# A nanobody against an SCP2 domain from Anaerolinea

The target is an SCP2 sterol-binding domain-containing protein from *Anaerolinea* sp.; the sequence used may be one domain of it. The binding site spans helices, strands and loops, mixing nonpolar side chains with exposed backbone and a few charges.

Target sequence: MQEPEKNRITQILLQAFQPEKAGAIKAVIQVELSGMNGGNYYLRIENGHLEGGEGRVEKPHLTLVSDMQTLMDILQKKSDPMNAFFQGRLQVKG

Starting nanobody sequence: DVQLQASGGGSVQAGGSLRLSCVASQNLLIFPSMGWYRQVPGSQRERVALIGIARIEYAGSVEGRFTISRDNAKNSIYLQMNNLKPEDSAVYYCRAYLFRSYWGQGTQVTVSS

Predicted structure:
């Protein structure tokens, strides 16, 4: 069950990070999710394509830190990303 | 609230130059993508120039004439626009991206023949 659950989380991240609106950038983003079903994930963005996977990357361009509920609230438009950032529920390390 | 304040627009003759500035209320390093878009009435907003963490990208119509840059110490991005043409006339918007787009107020650029 761990593999399908990790794939679901990866798909949630892919949906939350809208590659066409991010622009045609090339970056590796580390995502650290806390909580019961958390973990380390990465997003790889290249020219409008977005890949994701489980694990840590050695030299990410940016690290996002959040719990799963905050990410879900952002995806469901229940929370604004910048408000989450100001409230400390979303951290951005570069 | 993120605030993006764009300035530097104005009227100029074709062949002239303008420099747009966009000042953010936040440290720019939190945004994986920032850039400039432009819009004429009745059309969709179009991408002009993007500056990401490791990459800069231009629309083909402005490449070689426009230069985007970033000054993280001043929380600012800039758009240097050289050899301006009447078709560059538009309202220019600064945009920052973190899961969603955050837009500044527009600044009008008008290029006369």
């Amino acid at each position: 069950m761990q593999e399908p659950e990790k794939n679901r989380i990866t798909q949630i991240l892919l949906q939350a990070f809208q590659p066409e609106k991010a622009g045609a950038i090339k970056a590796v983003i580390q995502v650290e999710l806390s909580g019961m079903n958390g973990g380390n994930y990465y997003l790889r963005i290249e020219n409008g394509h977005l890949e994701g996977g489980e694990g840590r990357v050695e030299k990410p361009h940016l690290t996002l830190v959040s719990d799963m509920q905050t990410l879900m609230d952002i995806l469901q438009k229940k929370s604004d990303p910048m408000n989450a950032f100001f409230q400390g529920r979303l951290q951005v390390k570069g | 609230d993120v605030q993006l304040q764009a300035s530097g627009g104005g009227s100029v003759q074709a062949g002239g130059s303008l420099r747009l500035s966009c000042v953010a209320s936040q440290n720019l390093l939190i945004f994986p993508s920032m850039g400039w878009y432009r819009q004429v009435p009745g059309s969709q907003r179009e991408r002009v120039a993007l500056i990401g963490i490791a990459r800069i990208e231009y629309a083909g119509s402005v490449e070689g004439r426009f230069t985007i840059s970033r000054d993280n110490a001043k929380n600012s991005i800039y758009l240097q626009m050289n050899n301006l043409k009447p078709e560059d006339s538009a309202v220019y918007y600064c945009r920052a991206y973190l899961f969603r787009s955050y837009w500044g107020q527009g600044t009008q650029v008008t290029v006369s023949s």

Every structure and binding effect described here is computed, not measured. Residues are numbered sequentially along each chain, not by an antibody scheme. All edits are to the binder, mostly in its three binding loops (CDR1 to CDR3). Each variant is compared with the baseline, the best design so far.

## Phenylalanine 31 to isoleucine, tyrosine 97 to tryptophan

The binder's Phe31 (CDR1) rests on the target's Met82. Its Tyr97 (CDR3) lies against the target's Lys21 and Ala22 and hydrogen-bonds to the Gln18 backbone. Predicted affinity falls sharply, and no reliable complex emerges. Tryptophan may be too bulky, or isoleucine a poor substitute for a flat ring.

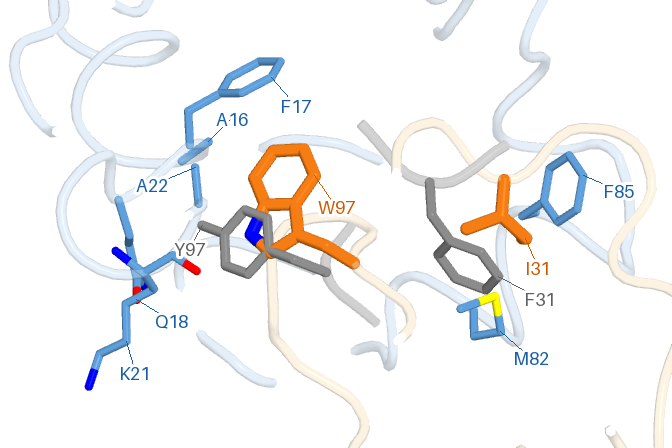
Binder edits Phe31 to isoleucine and Tyr97 to tryptophan near target Gln18, Lys21 and Met82, with old side chains gray, new ones orange and target residues blue. Dashes in these pictures mark polar contacts in a single prediction; only those that persist from model to model count as bonds in the text.

## Glycine 52 to serine, alanine 54 to histidine

In CDR2, Gly52 has no lasting target contact, and Ala54 grazes the target's Lys26. The predicted effect is strongly negative, leaving the binder's placement uncertain. The contacts do not explain this, though the loop may need glycine's backbone freedom.

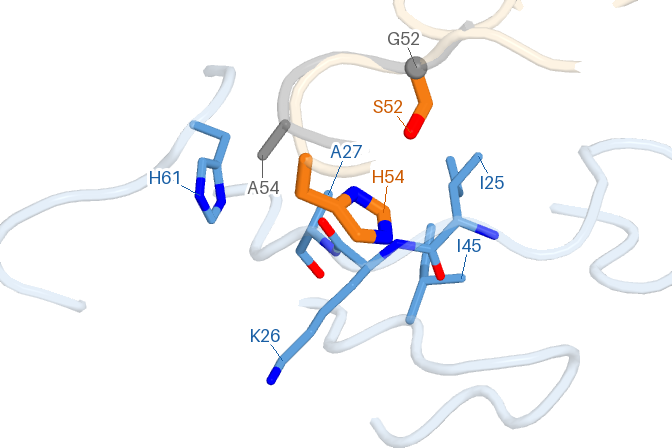
Gly52 to serine and Ala54 to histidine, overlaid on the baseline pose near target Ile25, Lys26 and His61.

## Tyrosine 97 to glycine, arginine 100 to lysine

The binder's Tyr97 covers the target's Lys21 and Ala22. Arg100, also in CDR3, hydrogen-bonds to the target's Ile74 backbone and leans on Lys77 and Pro81. Computed binding goes down steeply, with no dependable model of the complex. Glycine removes the ring entirely, while lysine keeps the charge but offers less hydrogen bonding; either could matter.

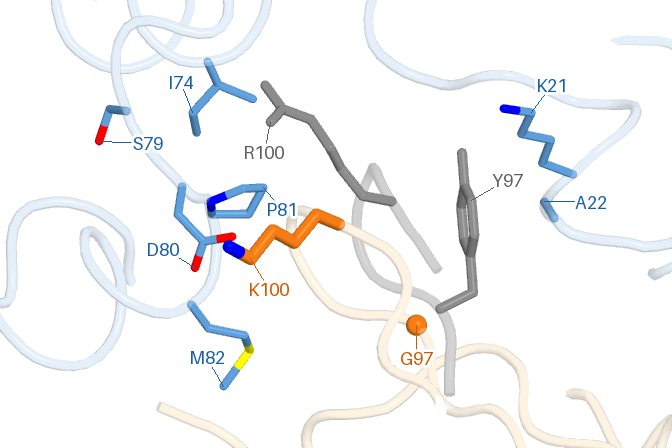
Tyr97 to glycine and Arg100 to lysine, overlaid on the baseline pose near target Lys21, Ile74 and Pro81.

## Tyrosine 97 to glutamine, tyrosine 102 to valine

These CDR3 tyrosines serve separate patches: Tyr97 the target's Gln18, Lys21 and Ala22, and Tyr102 its Asp80 and Met82, with hydrogen bonds to both. The variant is far inferior by the score and cannot be placed reliably. Losing two rings that combine packing with hydrogen bonding is a plausible cause.

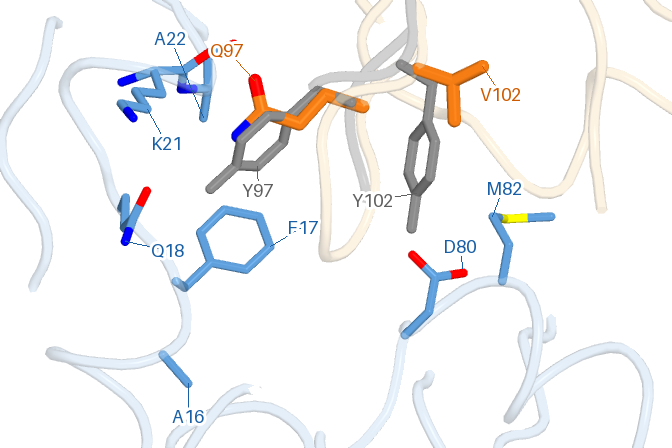
Tyr97 to glutamine and Tyr102 to valine, overlaid on the baseline pose near target Gln18, Asp80 and Met82.

## Alanine 54 to valine, leucine 98 to glycine

The binder's Ala54 skims the target's Lys26, while Leu98 (CDR3) just reaches the target's Pro81, Met82, Leu90 and Val92. The pair is predicted to diminish binding greatly, and the docking becomes uncertain. Glycine probably leaves that nonpolar pocket empty and loosens the loop, although valine may contribute.

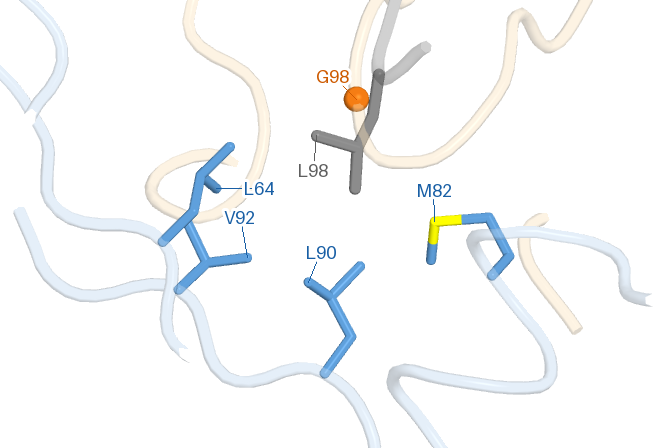
Leu98 to glycine, overlaid on the baseline pose near target Leu64, Met82, Leu90 and Val92.

## Glutamine 26 to leucine, proline 32 to tryptophan

In CDR1, Gln26 meets the target's Phe86 and Pro32 meets its Phe17. Predicted affinity falls a long way, with no trustworthy arrangement of the chains. Exchanging a compact, rigid proline for the largest side chain seems the likelier cause.

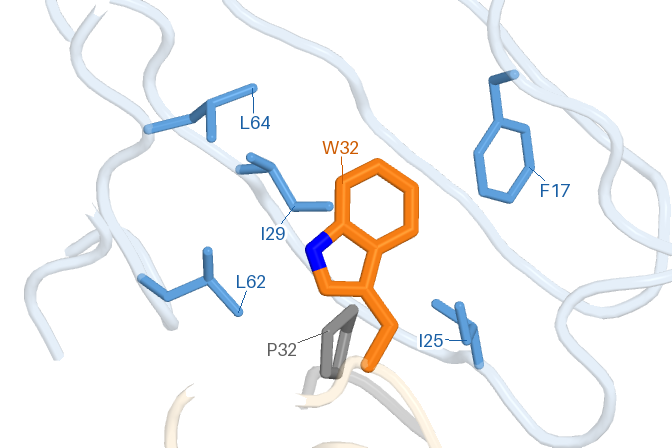
Pro32 to tryptophan near target Phe17, Ile25 and Leu62.

## Leucine 29 to phenylalanine, tyrosine 97 to serine

The binder's Leu29 (CDR1) only brushes the target's Leu62, whereas Tyr97 both packs and hydrogen-bonds around the target's Gln18 to Ala22. The predicted effect is heavily negative, and the complex is poorly defined. Serine keeps a hydroxyl but presumably lacks the reach and surface that the ring supplies.

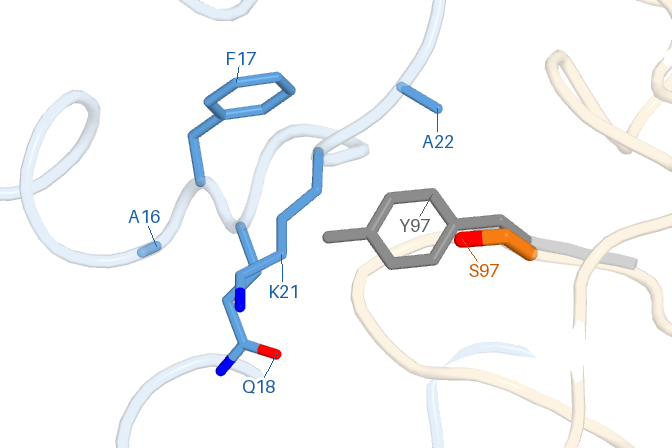
Tyr97 to serine near target Gln18, Lys21 and Ala22.

## Leucine 29 to tryptophan, tyrosine 102 to leucine

The binder's Leu29 sits at the edge of the target's Leu62, and Tyr102 engages the target's Asp80 and Met82. Computed binding goes down markedly, without a credible docked model. Leucine's side chain cannot hydrogen-bond as tyrosine's does, and tryptophan may crowd CDR1.

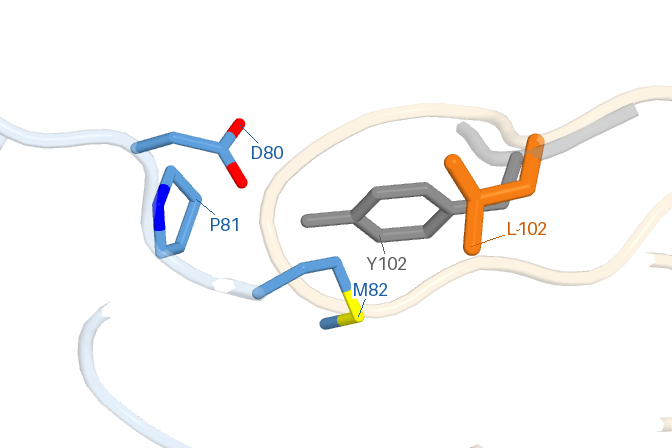
Tyr102 to leucine near target Asp80, Pro81 and Met82.

## Arginine 55 to asparagine, leucine 98 to phenylalanine

The binder's Arg55 (CDR2) lies against the target's Lys26, and Leu98 makes glancing contact with the pocket around the target's Pro81 and Val92. Predicted affinity rises, and both edits enter the baseline.

The binder's Phe98 now presses on the target's Pro81, Met82, Phe85, Leu90 and Val92. Its Asn55 hydrogen-bonds to the backbone of the target's Ala24 and Lys26 and contacts Ile25. The binder's Ala54 also settles on Lys26, while its Ser33 loses a bond to the target's Ala22. A fuller pocket, new backbone bonds and the removal of a positive charge beside lysine could all help.

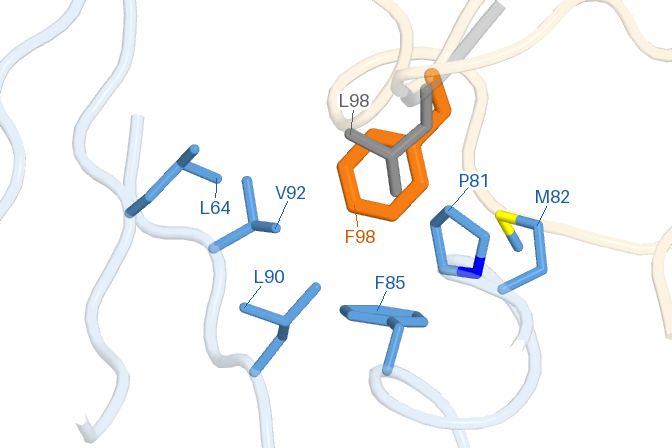
Leu98 to phenylalanine among target Pro81, Met82, Phe85, Leu90 and Val92.

## Leucine 29 to lysine, arginine 100 to glycine

The binder's Leu29 grazes the target's Leu62; Arg100 bonds to the target's Ile74 backbone and rests on Pro81. This variant is inferior by the score. Lys29 keeps the faint contact, but Gly100 only skims the target's Gln18 and Lys21. The missing arginine contacts are the most visible explanation.

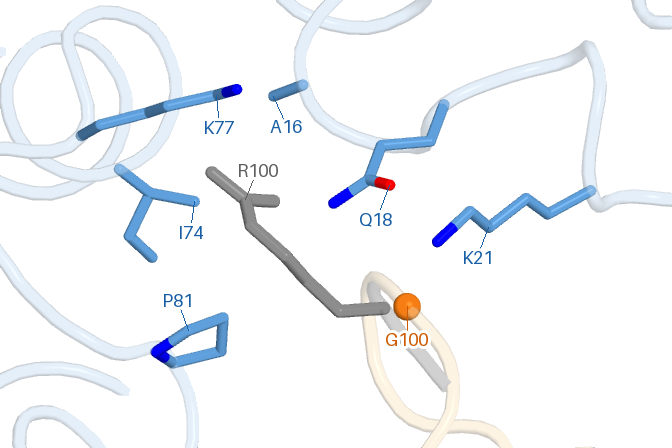
Arg100 to glycine near target Gln18, Lys21, Ile74 and Pro81.

## Tyrosine 97 to phenylalanine, phenylalanine 99 to tyrosine

The binder's Tyr97 bonds to the target's Phe17 backbone in this baseline. Phe99 (CDR3) sits among the target's Ala16, Phe17, Leu64, Pro81 and Leu90. The exchange is predicted to diminish binding severely, and no convincing complex forms. It may cost twice, removing a hydroxyl that has a partner and adding one in nonpolar surroundings.

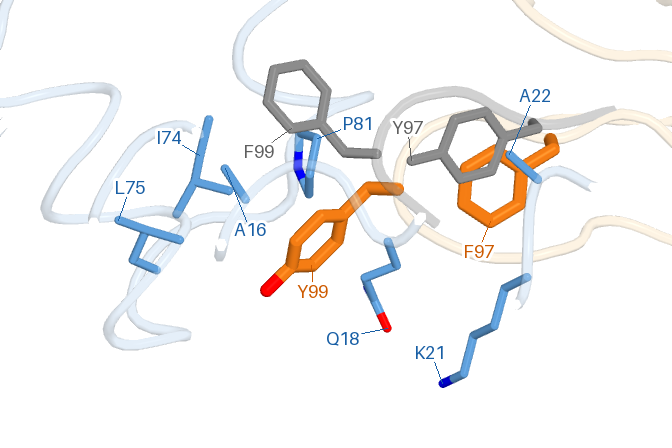
Tyr97 to phenylalanine and Phe99 to tyrosine near target Ala16, Gln18, Ile74 and Pro81.

## Isoleucine 53 to serine, glutamate 57 to tyrosine

In CDR2, Ile53 contacts the target's His61, and Glu57 now scarcely reaches its Ala24. The predicted effect is positive, so both edits are kept. Ser53 still meets His61, Tyr57 lies on Ala24, and the binder's Ser33 regains its bond to the target's Ala22 backbone. The loop may simply seat better, but neither edit can be credited alone.

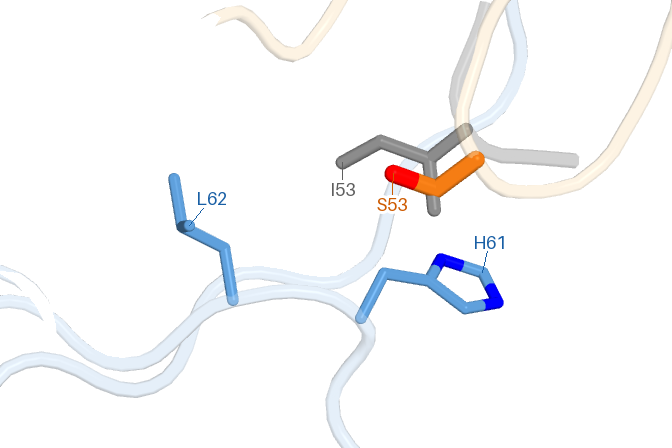
Ile53 to serine near target His61 and Leu62.

## Asparagine 55 to arginine, tyrosine 97 to glycine

The binder's Asn55 bonds to the target backbone at Ala24 and Lys26, and Tyr97 does so at Phe17 and Gln18. Predicted affinity falls drastically, and the binding geometry is unresolved. The starting design docked with arginine at 55, so suspicion rests mainly on the lost tyrosine.

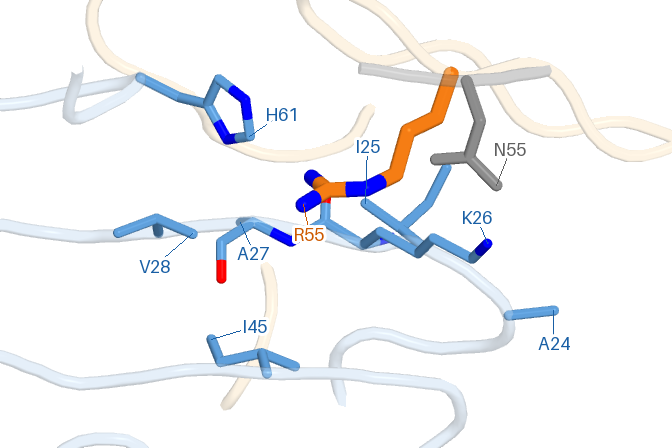
Asn55 to arginine, overlaid on the baseline pose near target Ala24, Ile25 and Lys26.

## Isoleucine 51 to proline, arginine 95 to lysine

The binder's Ile51 (CDR2) lightly touches the target's Ile25, and Arg95 (CDR3) hydrogen-bonds to the target's Lys21 backbone. The variant is much inferior by the score, with no secure placement. Proline restricts the backbone and may distort CDR2; lysine's share is unknown.

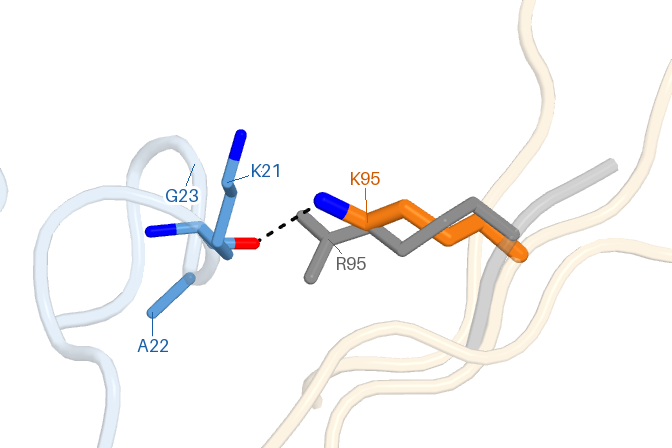
Arg95 to lysine near target Lys21, Ala22 and Gly23.

## Glutamine 26 to valine, arginine 95 to methionine

The binder's Gln26 now lies against the target's Met82, Phe85 and Phe86, while Arg95 holds the target's Lys21 backbone. Computed binding goes up, and this becomes the baseline.

Val26 keeps the contacts with Met82 and Phe86, and Met95 hardly reaches Lys21, so the arginine's bond appears dispensable. The binder's Tyr97 gains contact with the target's Ile45, while its Arg100 loses a bond to the target's Ala16. Valine may suit the nonpolar patch, and methionine removes a positive charge near lysine.

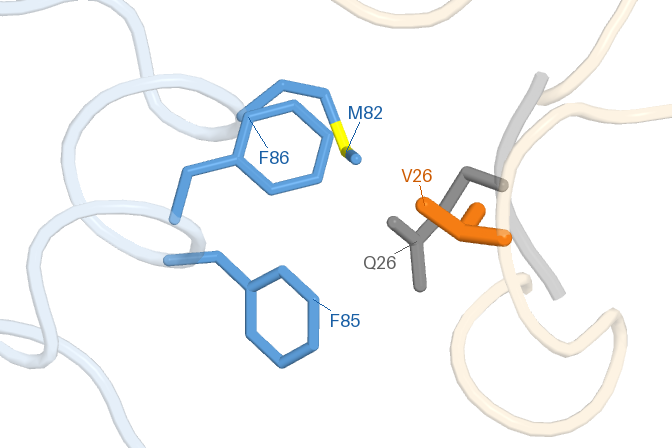
Gln26 to valine near target Met82, Phe85 and Phe86.

## Isoleucine 30 to leucine, asparagine 55 to glutamate

The binder's Ile30 (CDR1) fits against the target's Met82, Phe85 and Val92, and Asn55 bonds to the target's Ala24 and Lys26. The predicted effect is negative. Leu30 loses Val92, and Glu55 retains only Lys26, with no salt bridge to it. The binder's Phe31 and Ala54 also lose their packing. Shape seems to count for more here than an opposite charge.

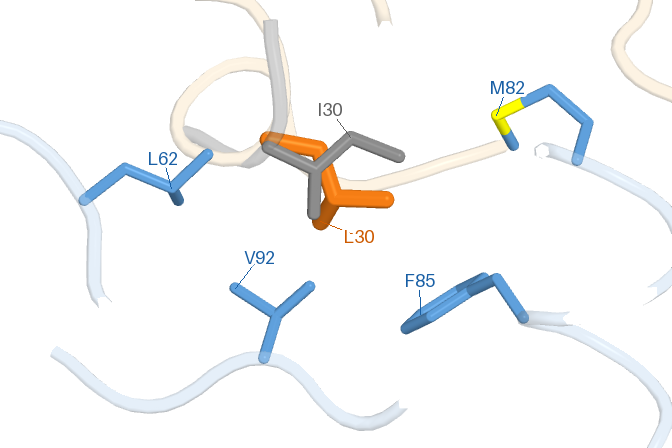
Ile30 to leucine near target Met82, Phe85 and Val92.

## Phenylalanine 31 to leucine, tyrosine 57 to serine

The binder's Phe31 rests on the target's Met82, and Tyr57 on its Ala24. Computed binding goes down substantially. Both replacements merely graze those partners. The binder's Val26 and Ile30 also slip off Met82, and its Ser33 off the target's Ala22, although Phe98 gains the target's Phe85. The Phe31 ring may support the packing of CDR1 as a whole.

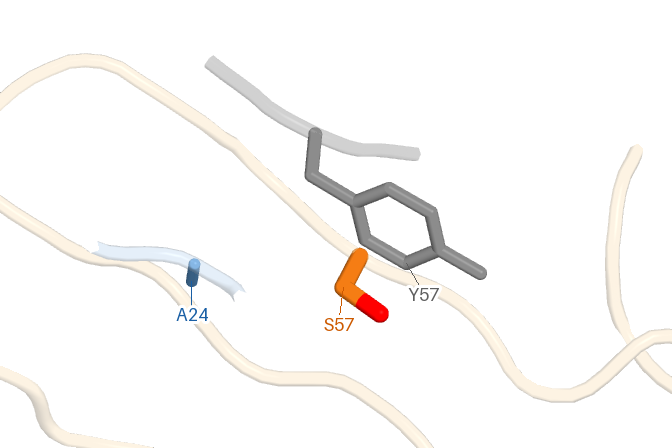
Tyr57 to serine beside target Ala24.

## Tyrosine 57 to serine, phenylalanine 99 to methionine

The binder's Tyr57 covers the target's Ala24. Phe99 contacts the target's Ala16, Phe17, Leu64, Leu71, Ile74, Pro81 and Leu90, and shares a backbone hydrogen bond with Gln18. These edits are predicted to boost binding and are carried forward.

Ser57 stays against Ala24. Met99 keeps Ala16, Phe17, Ile74, Pro81 and the backbone bond, but gives up the leucines. Nearby, the binder's Phe98 meets the target's Phe85, its Arg100 bonds to the target's Ala16, and its Ser101 touches the target's Lys21. Flexible methionine may let CDR3 settle. Since Ser57 is tolerated here, the preceding variant's loss more likely stems from Leu31.

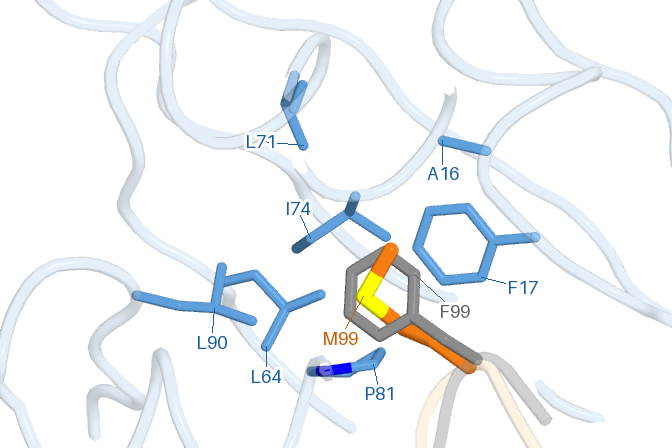
Phe99 to methionine among target Ala16, Phe17, Ile74 and Pro81.

## Glycine 52 to valine, serine 101 to glutamate

The binder's Gly52 just reaches the target's Ile25, and Ser101 (CDR3) touches the target's Lys21. Predicted affinity falls steeply. Glu101 forms a salt bridge with Lys21 and Val52 meets the target's Gly23, but the whole binder shifts. Despite new contacts around Lys21 and Ala22, its Ile30, Pro32 and Ser33 lose their respective holds on the target's Val92, Leu62 and Ala22 backbone. A side chain at 52 may be what displaces it.

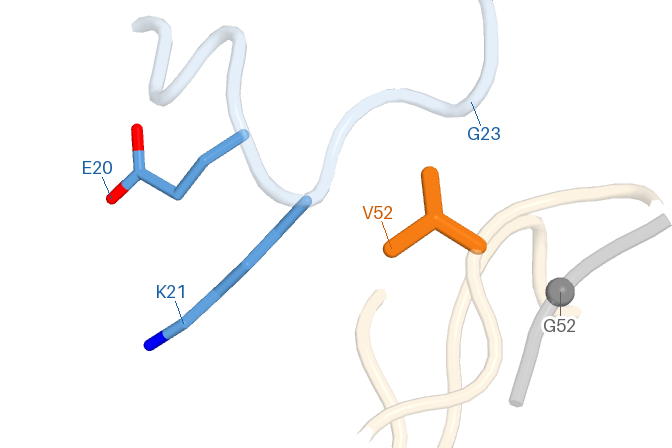
Gly52 to valine near target Glu20, Lys21 and Gly23, with the old binder overlaid on the new pose.

## The final design

The best design is the variant that introduced Ser57 and Met99, and it also carries Val26, Ser53, Asn55, Met95 and Phe98. It is far superior to the start by the score, with a confidently predicted interface.

Final sequence: DVQLQASGGGSVQAGGSLRLSCVASVNLLIFPSMGWYRQVPGSQRERVALIGSANISYAGSVEGRFTISRDNAKNSIYLQMNNLKPEDSAVYYCMAYFMRSYWGQGTQVTVSS

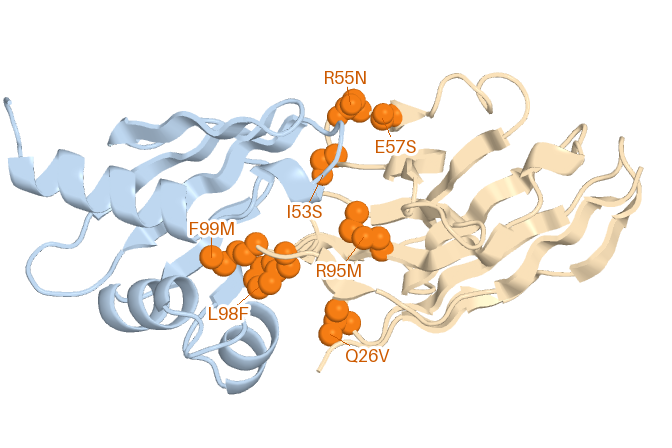
The final complex, with the target pale blue, the binder pale orange and side chains that differ from the start as orange spheres.

## What this target wants from a binder

Because edits came in pairs, single-position preferences are inferences. The predictions favor a nonpolar CDR3 core: phenylalanine at 98 for the pocket around the target's Met82, Phe85 and Val92, and methionine at 99 against its Phe17 and Ile74. Around this core they favor tyrosine at 97, arginine at 100 for target backbone bonds, and tyrosine at 102 for the target's Asp80 and Met82. Every variant lacking either tyrosine fares far worse.

In CDR1, the predictions favor valine at 26 and isoleucine at 30 against the target's Met82 to Phe86 helix, with Phe31 and Pro32 retained. In CDR2 they favor glycine at 52, small residues at 53, 54 and 57, and asparagine at 55 to bond with the backbone at the target's Ala24 and Lys26.

They argue against emptying the pocket at 98, adding a hydroxyl at 99, and putting proline at 51 or large rings at 29 and 32. Neither glutamate placed beside a target lysine comes with a predicted gain, so close fit and backbone hydrogen bonds look like better guides than charge pairing.